# Tuning a nanobody against a polyketide cyclase family protein

The target is a polyketide cyclase / dehydrase and lipid transport protein from Pseudonocardiaceae.

Target sequence: MTILAACSTRGHDILPDVTPALDIVDETFLAVPASTVAAVFAEPASWTSYWPDLVLEVYTDRGDKGLRWTVRGALVGTMEVWLEPVLDGTLLHYFLRATPADATGQPLPLRPKDVRREFDRRARAAKAIALGLKGILEDGRPPGEPPRTADEGTR

Starting nanobody, numbered sequentially along the chain: QVQLQESGGGLVQPGGSLRLSCAASGFSIHVYTTSWVRQAPGEGREWVSDIRGPRGRTFYADSVKGRFTIARDNVKNTLYLLMDSLKSDDTAVYYCARPQSVLSPVGIDGLAHWGQGTQVTVSS

The predicted pose of the binder on its target:
């Protein structure tokens, strides 16, 4: 597949020097329509709750199929949610292809073990966001919220 | 930008009824928890009711169960509080509010966007 000197001509492959340190994929099934999941991500003000250390700018808006962002801040790269209708719900695909960055936006020269730690942290965060959305969107129960004294909450 | 605007408050006699409205903009009301919170003069804020997520499950404080009904119109992007059998204890400024994100806590301390409030006064 890849001779470094030749990769620049492929157009669709990752060029040398642009390979991200983190290449994370997460997939979670949500038993709600894709349009419902899309509405969650459509509000930029909420993104800091999910990704407080990232600066996100949409470069592709696919509506009910999802969003693609450029990523700056603690990471430099790209992030995507892709919403695939499956059966009676949505398969939420999450992609993060990014490299840890310093305060000036330059890639951090991290040791391999520190990169693996960052990978694990970001992968766990992605799954936590997806599972939290599953809980609230399917059942209306916020993550970590104490029970309320309410009749309607008993089903 | 997220905005919430309450209306429909007023003066009413005990046993009377009111309908409060909260027009929402900058977000989709049907995916968020949206809440009514009230504050009587000299008191702290008291959670009244909320409606959660796309399934629209509803929850009420014990003090209002059976008398108040929370509802929403997802087309108009508007939250309502239908108040029946009003008592003097219901006199307060009523606010609508939502958390910062879909995943944020929904208790009063987690509510991040608030309307200006609408006054409800129950007196003979």
């Amino acid at each position: 597949m890849t001779i470094l000197a030749a990769c620049s001509t492929r157009g669709h492959d990752i060029l040398p020097d642009v390979t991200p340190a983190l290449d994370i994929v997460d997939e979670t099934f949500l038993a709600v329509p894709a349009s419902t999941v899309a509405a969650v991500f459509a509000e930029p003000a909420s993104w800091t709750s999910y990704w407080p250390d990232l600066v996100l700018e949409v470069y592709t808006d696919r509506g009910d199929k999802g969003l693609r962002w450029t990523v700056r801040g603690a990471l430099v790269g790209t992030m995507e949610v892709w919403l695939e209708p499956v059966l009676d719900g949505t398969l939420l695909h999450y992609f993060l292809r990014a490299t840890p960055a310093d305060a000036t936006g330059q890639p951090l020269p991290l040791r391999p073990k520190d990169v693996r730690r960052e990978f694990d942290r970001r992968a766990r965060a992605a799954k936590a966001i997806a599972l939290g959305l599953k809980g609230i969107l399917e059942d209306g129960r916020p993550p970590g919220e104490p029970p309320r004294t309410a009749d309607e909450g008993t089903r | 930008q997220v905005q919430l605007q309450e209306s429909g408050g007023g003066l009413v006699q005990p046993g009377g009824s009111l309908r409060l409205s909260c027009a929402a903009s900058g977000f989709s009301i049907h995916v968020y928890t949206t809440s009514w919170v009230r504050q009587a003069p000299g008191e702290g804020r008291e959670w009244v009711s909320d409606i959660r997520g796309p399934r629209g499950r509803t929850f009420y404080a014990d003090s209002v169960k059976g008398r108040f009904t929370i509802a929403r119109d997802n087309v108009k992007n508007t939250l309502y509080l239908l108040m029946d059998s009003l008592k003097s204890d219901d006199t307060a400024v009523y606010y609508c509010a939502r958390p910062q994100s879909v995943l944020s806590p929904v208790g009063i301390d987690g509510l991040a966007h608030w309307g200006q409030g609408t006054q409800v006064t129950v007196s003979s």

All structures and effects described here are computed predictions, and none has been checked by experiment.

## Mutant 1

What happens when the nanobody takes three swaps: tyrosine 32 to threonine in CDR1, with glutamine 100 to isoleucine and valine 106 to aspartate in CDR3?

Result: Predicted affinity decreases sharply, and the starting design remains the parent. In that design, Tyr32 hydrogen-bonds to target Glu43, Gln100 bonds to the backbone of target Ala45, and Val106 rests on target Pro142 and Glu145. The mutant cannot be placed reliably on the target. Threonine may be too short to reach Glu43, and Glu145 may repel aspartate, but neither effect is isolated.

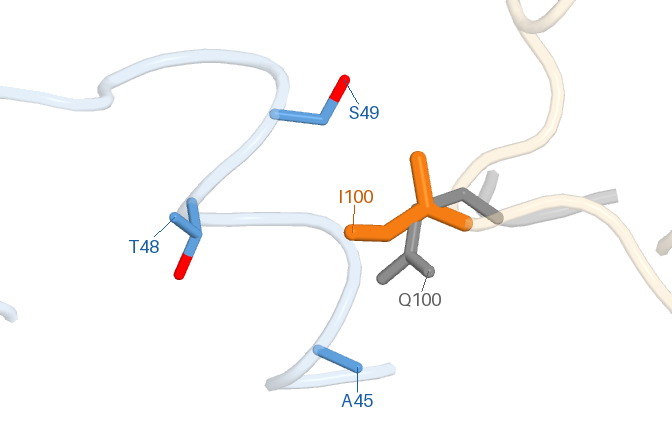
Glutamine 100 to isoleucine, with the old side chain gray, the new one orange, and target Ala45, Thr48 and Ser49 blue. Only one of the repeated predictions is pictured each time, with dashes for its possible hydrogen bonds; the text goes by what most predictions agree on, which may be fewer bonds.

## Mutant 2

How does the nanobody respond to threonine 58 to lysine in CDR2 and glycine 107 to tyrosine in CDR3?

Result: Predicted affinity is about the same, so the parent stays. Thr58 only grazes target Glu152 and Gly153, and lysine finds no lasting partner. Tyr107 lies against target Glu145, which glycine hardly reached, but the added contact brings no evident net gain.

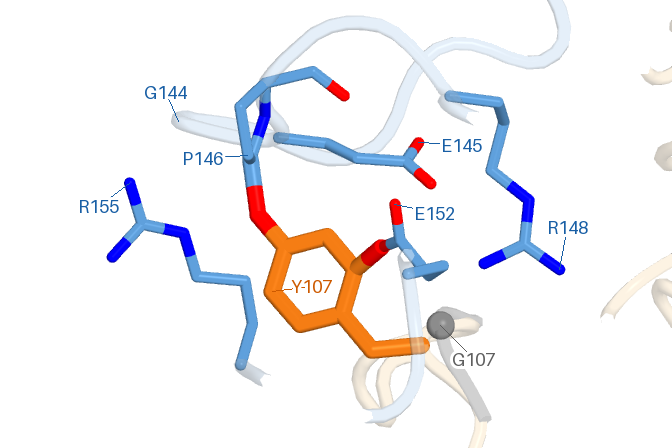
Glycine 107 to tyrosine, with target residues including Glu145, Pro146 and Arg148.

## Mutant 3

What comes of two larger CDR1 side chains, phenylalanine 27 to tyrosine and threonine 33 to tryptophan?

Result: The pair is expected to hurt and is dropped. Position 27 brushes target Glu43 with either ring. Trp33 loses threonine's faint contact with target Ile136, the nanobody shifts, and its Val102 comes away from target Leu133. The bulky indole may be disturbing how the neighboring loops sit.

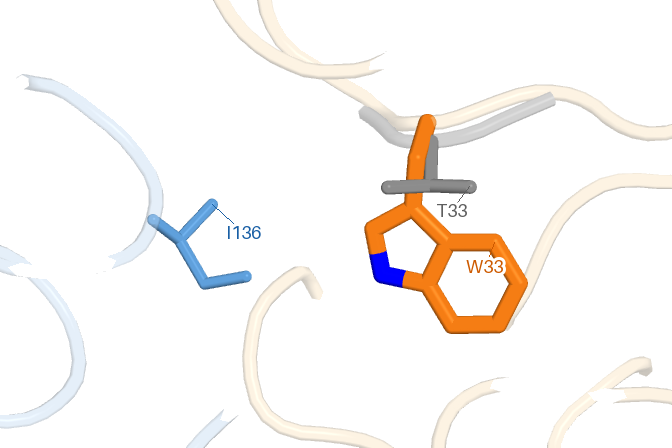
Threonine 33 to tryptophan, shown with target Ile136.

## Mutant 4

What about a pair of serines, threonine 33 to serine and glycine 107 to serine?

Result: Predicted affinity hardly moves, and neither swap is kept. Ser33 skims target Ile136 as threonine did, while Ser107 gives up a marginal contact with target Glu145. Nanobody Arg52 gains a salt bridge to that glutamate, with no apparent overall benefit.

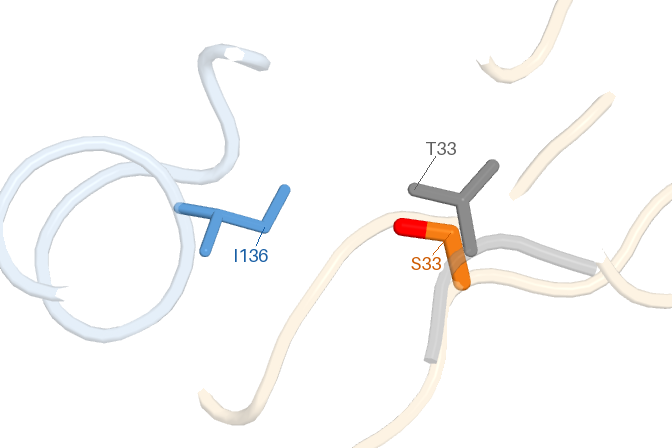
Threonine 33 to serine beside target Ile136.

## Mutant 5

How do serine 28 to threonine and histidine 30 to lysine, both in CDR1, affect the design?

Result: Predicted affinity increases, and this mutant becomes the parent. Thr28 settles against target Ala39, which serine scarcely met, plausibly because its extra methyl group suits alanine's small nonpolar surface. Lys30, like histidine, only brushes target Thr36, and nanobody Ser101 loses contact with target Ser46. Either swap could account for the gain.

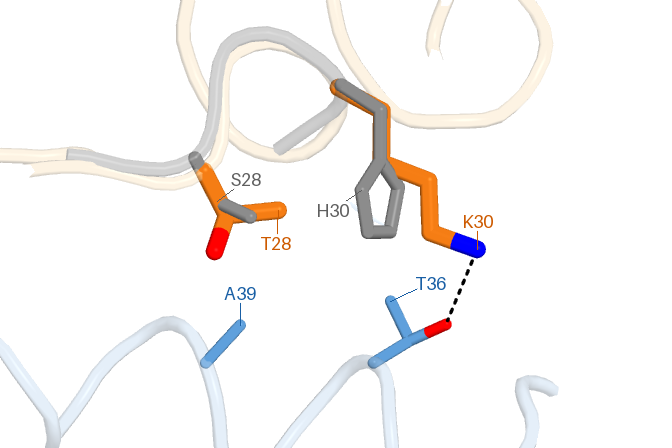
Serine 28 to threonine and histidine 30 to lysine, with target Thr36 and Ala39.

## Mutant 6

What follows from arginine 55 to lysine in CDR2, plus valine 106 to leucine and glycine 110 to asparagine in CDR3?

Result: The trio is predicted to boost binding, and all three carry forward. Lys55 gives up arginine's hydrogen bond to the backbone of target Glu138. Leu106 covers target Pro142 as valine did, and position 110 still has no regular partner. Nanobody Val31 trades target Ala39 for Val40. These contacts do not readily explain the improvement.

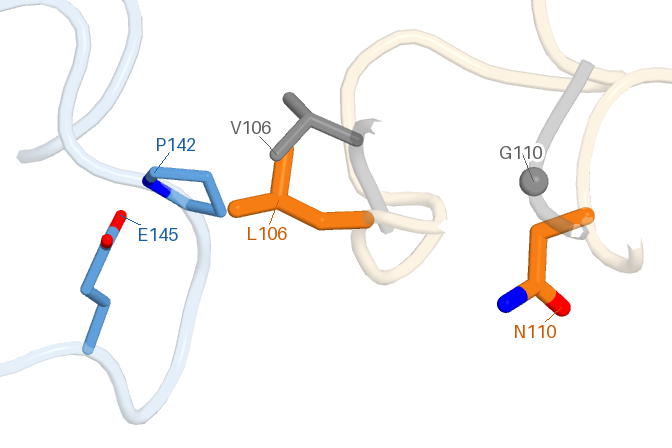
Valine 106 to leucine and glycine 110 to asparagine, with target Pro142 and Glu145.

## Mutant 7

Where does the design stand after glycine 53 to glutamate in CDR2, with valine 102 to glutamate and leucine 106 to phenylalanine in CDR3?

Result: Predicted affinity is far lower, and the parent is retained. Its Val102 nestles among target Val40, Leu133 and Ile136, its Gly53 lies at the edge of Ile136, and its Leu106 meets target Pro142. No dependable complex emerges for the mutant. Burying a carboxylate in that hydrophobic patch is probably costly, although the larger ring at 106 could also contribute.

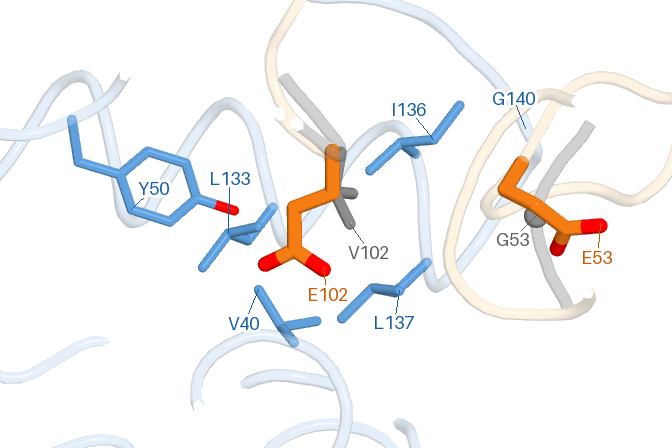
Valine 102 to glutamate and glycine 53 to glutamate, overlaid on the parent's pose, with target residues including Val40, Leu133 and Ile136.

## Mutant 8

What is the effect of proline 54 to asparagine and phenylalanine 59 to tyrosine, both in CDR2?

Result: These swaps are predicted to diminish binding and are left behind. Pro54 sits against target Thr36 and Leu137, whereas Asn54 meets target Val32 and forms a hydrogen bond with Leu137 between backbones. Tyr59 largely loses phenylalanine's contact with target Arg148. Nanobody Val2 also leaves target Glu43, and nanobody Arg57 loses its bond to the backbone of target Asp139. Removing the rigid proline may rearrange the loop at a cost that the new bond cannot repay.

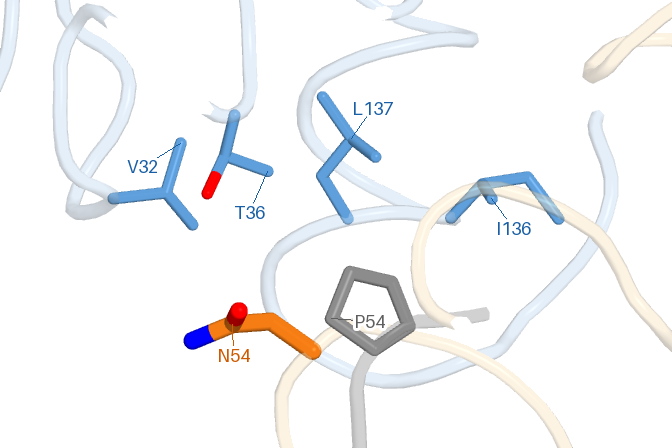
Proline 54 to asparagine, with target Val32, Thr36, Ile136 and Leu137.

## Mutant 9

How does CDR3 take glutamine 100 to tyrosine together with valine 102 to serine?

Result: Predicted affinity decreases steeply, so the parent stands. The swaps remove the amide that bonds to the backbone of target Ala45 and the valine that fits against target Val40, Leu133 and Ile136. The mutant's placement is uncertain, but small, polar serine would probably cover that greasy surface poorly. Tyrosine's bulk may add to the trouble.

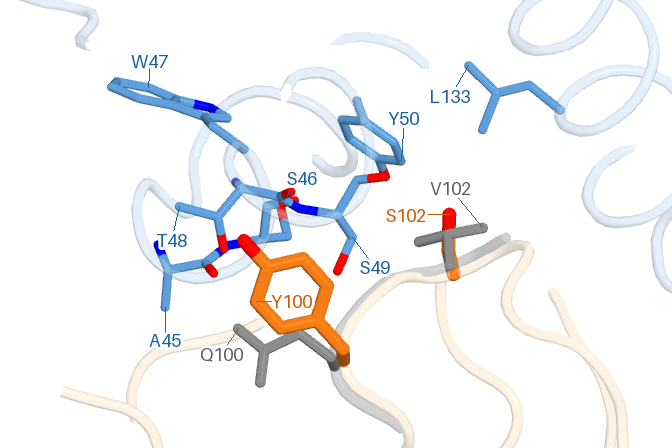
Glutamine 100 to tyrosine and valine 102 to serine, overlaid on the parent's pose, with target residues including Ala45, Tyr50 and Leu133.

## Mutant 10

What do valine 31 to threonine in CDR1 and leucine 106 to asparagine in CDR3 do?

Result: They are expected to hurt badly and are discarded. In the parent, Val31 touches target Thr36, Val40 and Leu137, while Leu106 lies on target Pro142. The mutant has no trustworthy binding geometry. Both swaps roughly preserve size while adding polarity, which suggests that at least one of these sites needs a nonpolar side chain.

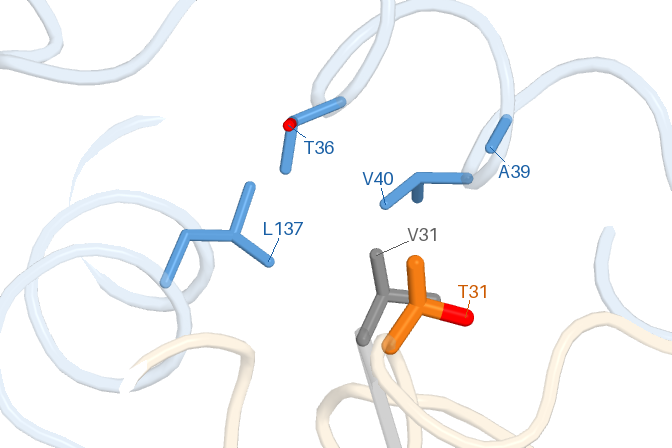
Valine 31 to threonine, with target Thr36, Ala39, Val40 and Leu137.

## Mutant 11

What if threonine 34 to valine in CDR1 joins glutamine 100 to glycine and isoleucine 108 to methionine in CDR3?

Result: Predicted affinity is higher, making this the new parent. Gly100 forfeits the hydrogen bond to target Ala45, and positions 34 and 108 have no consistent target contact before or after. Other contacts shift: nanobody Val31 moves from target Val40 back to Ala39, Lys55 meets target Asp139, Arg57 bonds to the backbone of target Gly140, and Pro54 leaves target Thr36. The benefit may come indirectly through loop shape, and no single swap can claim it.

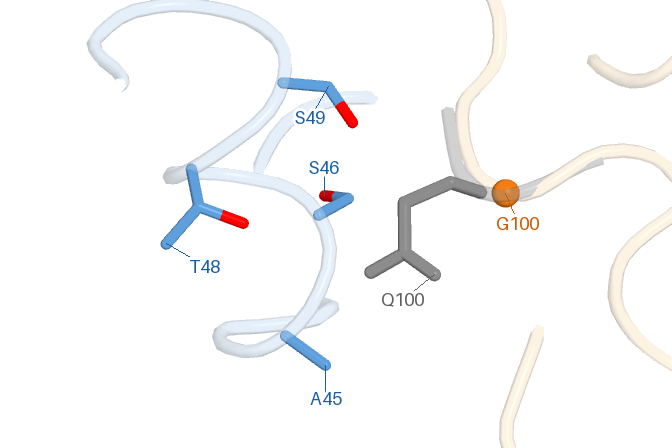
Glutamine 100 to glycine, with target Ala45, Ser46, Thr48 and Ser49.

## Mutant 12

How does one swap in each CDR play out: valine 31 to tyrosine, glycine 53 to proline and valine 102 to tryptophan?

Result: Predicted affinity is much lower, and none is adopted. The parent's Val31 fits against target Thr36, Ala39 and Leu137, its Val102 against target Val40 and Ile136, and its Gly53 just reaches Ile136. The mutant finds no convincing seat. Large rings may overfill spaces suited to valine, and proline may forbid a backbone shape that glycine allows.

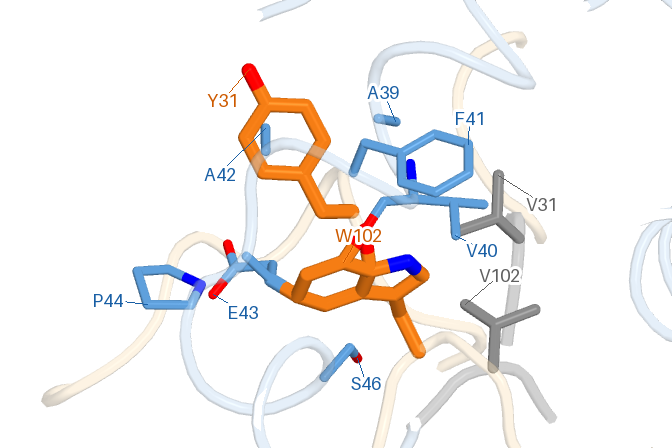
Valine 102 to tryptophan and valine 31 to tyrosine, with target residues including Ala39, Val40 and Glu43.

## Mutant 13

What happens when two reversions, glycine 100 to glutamine and leucine 106 to valine, accompany aspartate 109 to glutamate in CDR3?

Result: Predicted affinity is essentially unchanged, and the parent is kept. Gln100 restores the bond to the backbone of target Ala45, Val106 holds target Pro142 but lets go of Glu145, and position 109 makes no steady contact either way. Unless opposing effects cancel, the Ala45 bond seems to matter little, and either aliphatic residue serves at 106.

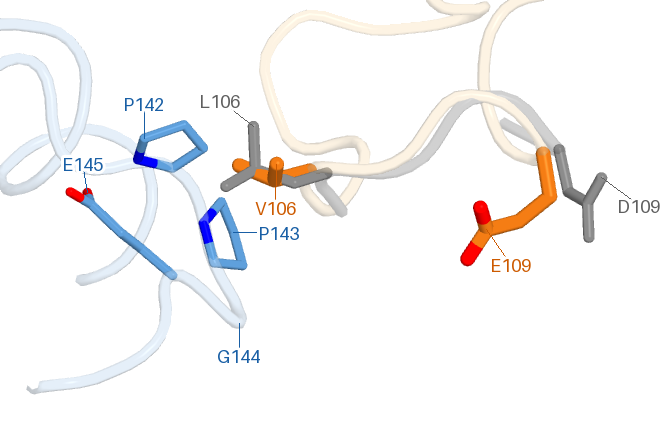
Leucine 106 to valine and aspartate 109 to glutamate, with target Pro142 through Glu145.

## Mutant 14

How do isoleucine 29 to leucine and lysine 30 to leucine in CDR1 fare alongside glycine 100 to glutamate?

Result: Predicted affinity decreases, so these swaps are set aside. In the parent, Lys30 hydrogen-bonds to target Thr36, which leucine's side chain cannot do. Position 29 stays off the interface, and Glu100 only skims target Ala45, Ser46 and Ser49. Nanobody Thr28 and Lys55 lose their contacts with target Ala39 and Asp139, although nanobody Arg57 gains a bond to the Asp139 backbone. The missing Thr36 bond and extra negative charge near target Glu43 are both plausible causes.

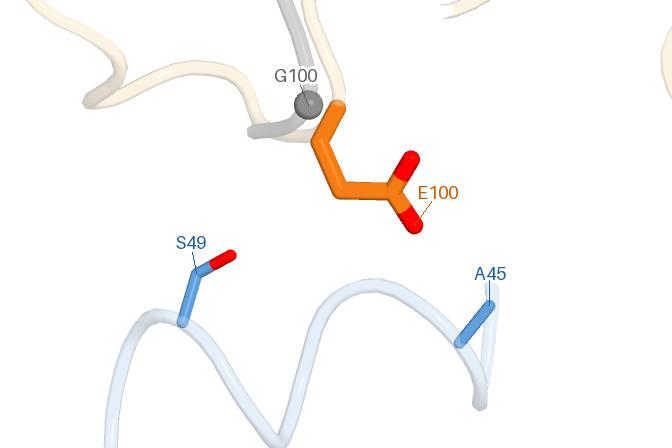
Glycine 100 to glutamate, with target Ala45 and Ser49.

## Mutant 15

What results from lysine 55 to alanine in CDR2, with arginine 98 to threonine and histidine 113 to phenylalanine in CDR3?

Result: The combination is predicted to diminish binding greatly and is not kept. The parent's Arg98 forms a salt bridge with target Glu43, its His113 lightly touches the same glutamate, and its Lys55 lies against target Asp139. No reliable arrangement is found for the mutant. Removing two positive charges that face acidic residues is a likely cause, though their shares cannot be separated.

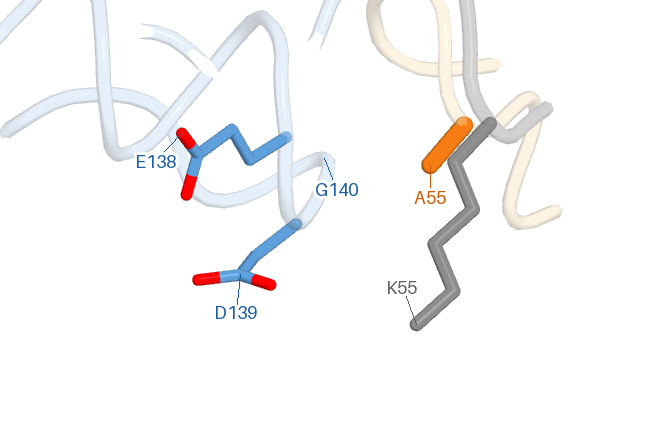
Lysine 55 to alanine, overlaid on the parent's pose, with target Glu138, Asp139 and Gly140.

## What this target wants from a binder

The best design is mutant 11, with far higher predicted affinity than the start. It carries the swaps of mutants 5, 6 and 11, giving Thr28, Lys30, Val34, Lys55, Gly100, Leu106, Met108 and Asn110.

Final sequence: QVQLQESGGGLVQPGGSLRLSCAASGFTIKVYTVSWVRQAPGEGREWVSDIRGPKGRTFYADSVKGRFTIARDNVKNTLYLLMDSLKSDDTAVYYCARPGSVLSPLGMDNLAHWGQGTQVTVSS

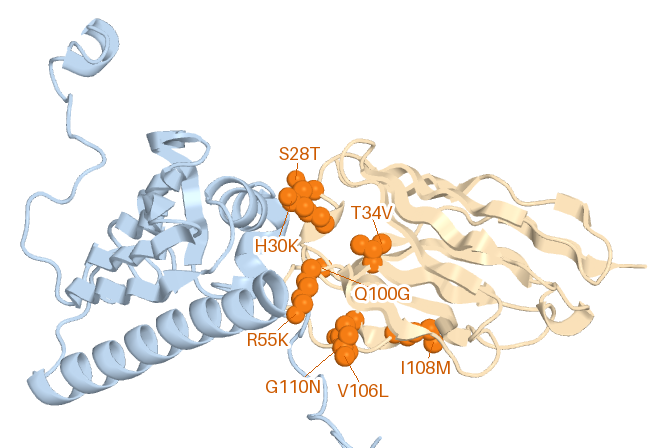
The whole final complex, with the target pale blue, the nanobody pale orange, and side chains that differ from the start as orange spheres.

The predictions favor modestly sized nonpolar side chains at the heart of the interface. Nanobody Val31 and Val102 cover the target helices around Ala39, Val40, Ile136 and Leu137, while leucine or valine at 106 rests on Pro142 in a target loop. Nanobody Ser101 and Leu103, never varied, meet target Tyr50, and Leu103 also reaches target Ile129, Gly132 and Leu133.

Around this center, the predictions favor polar and basic partners. Nanobody Tyr32 and Arg98 engage target Glu43, Arg52 and Arg57 pair with target Glu145, and Lys55 lies on target Asp139. In CDR1, Thr28 and Lys30 meet target Ala39 and Thr36. Proline is favored over asparagine at nanobody position 54, and either glycine or glutamine suits 100.

The predictions argue against polar or bulky aromatic residues at nanobody positions 31, 102 and 106, tryptophan at 33, replacing Gly53, and stripping target Glu43 of its partners. Each of these warnings is an inference, because every mutant combines several swaps.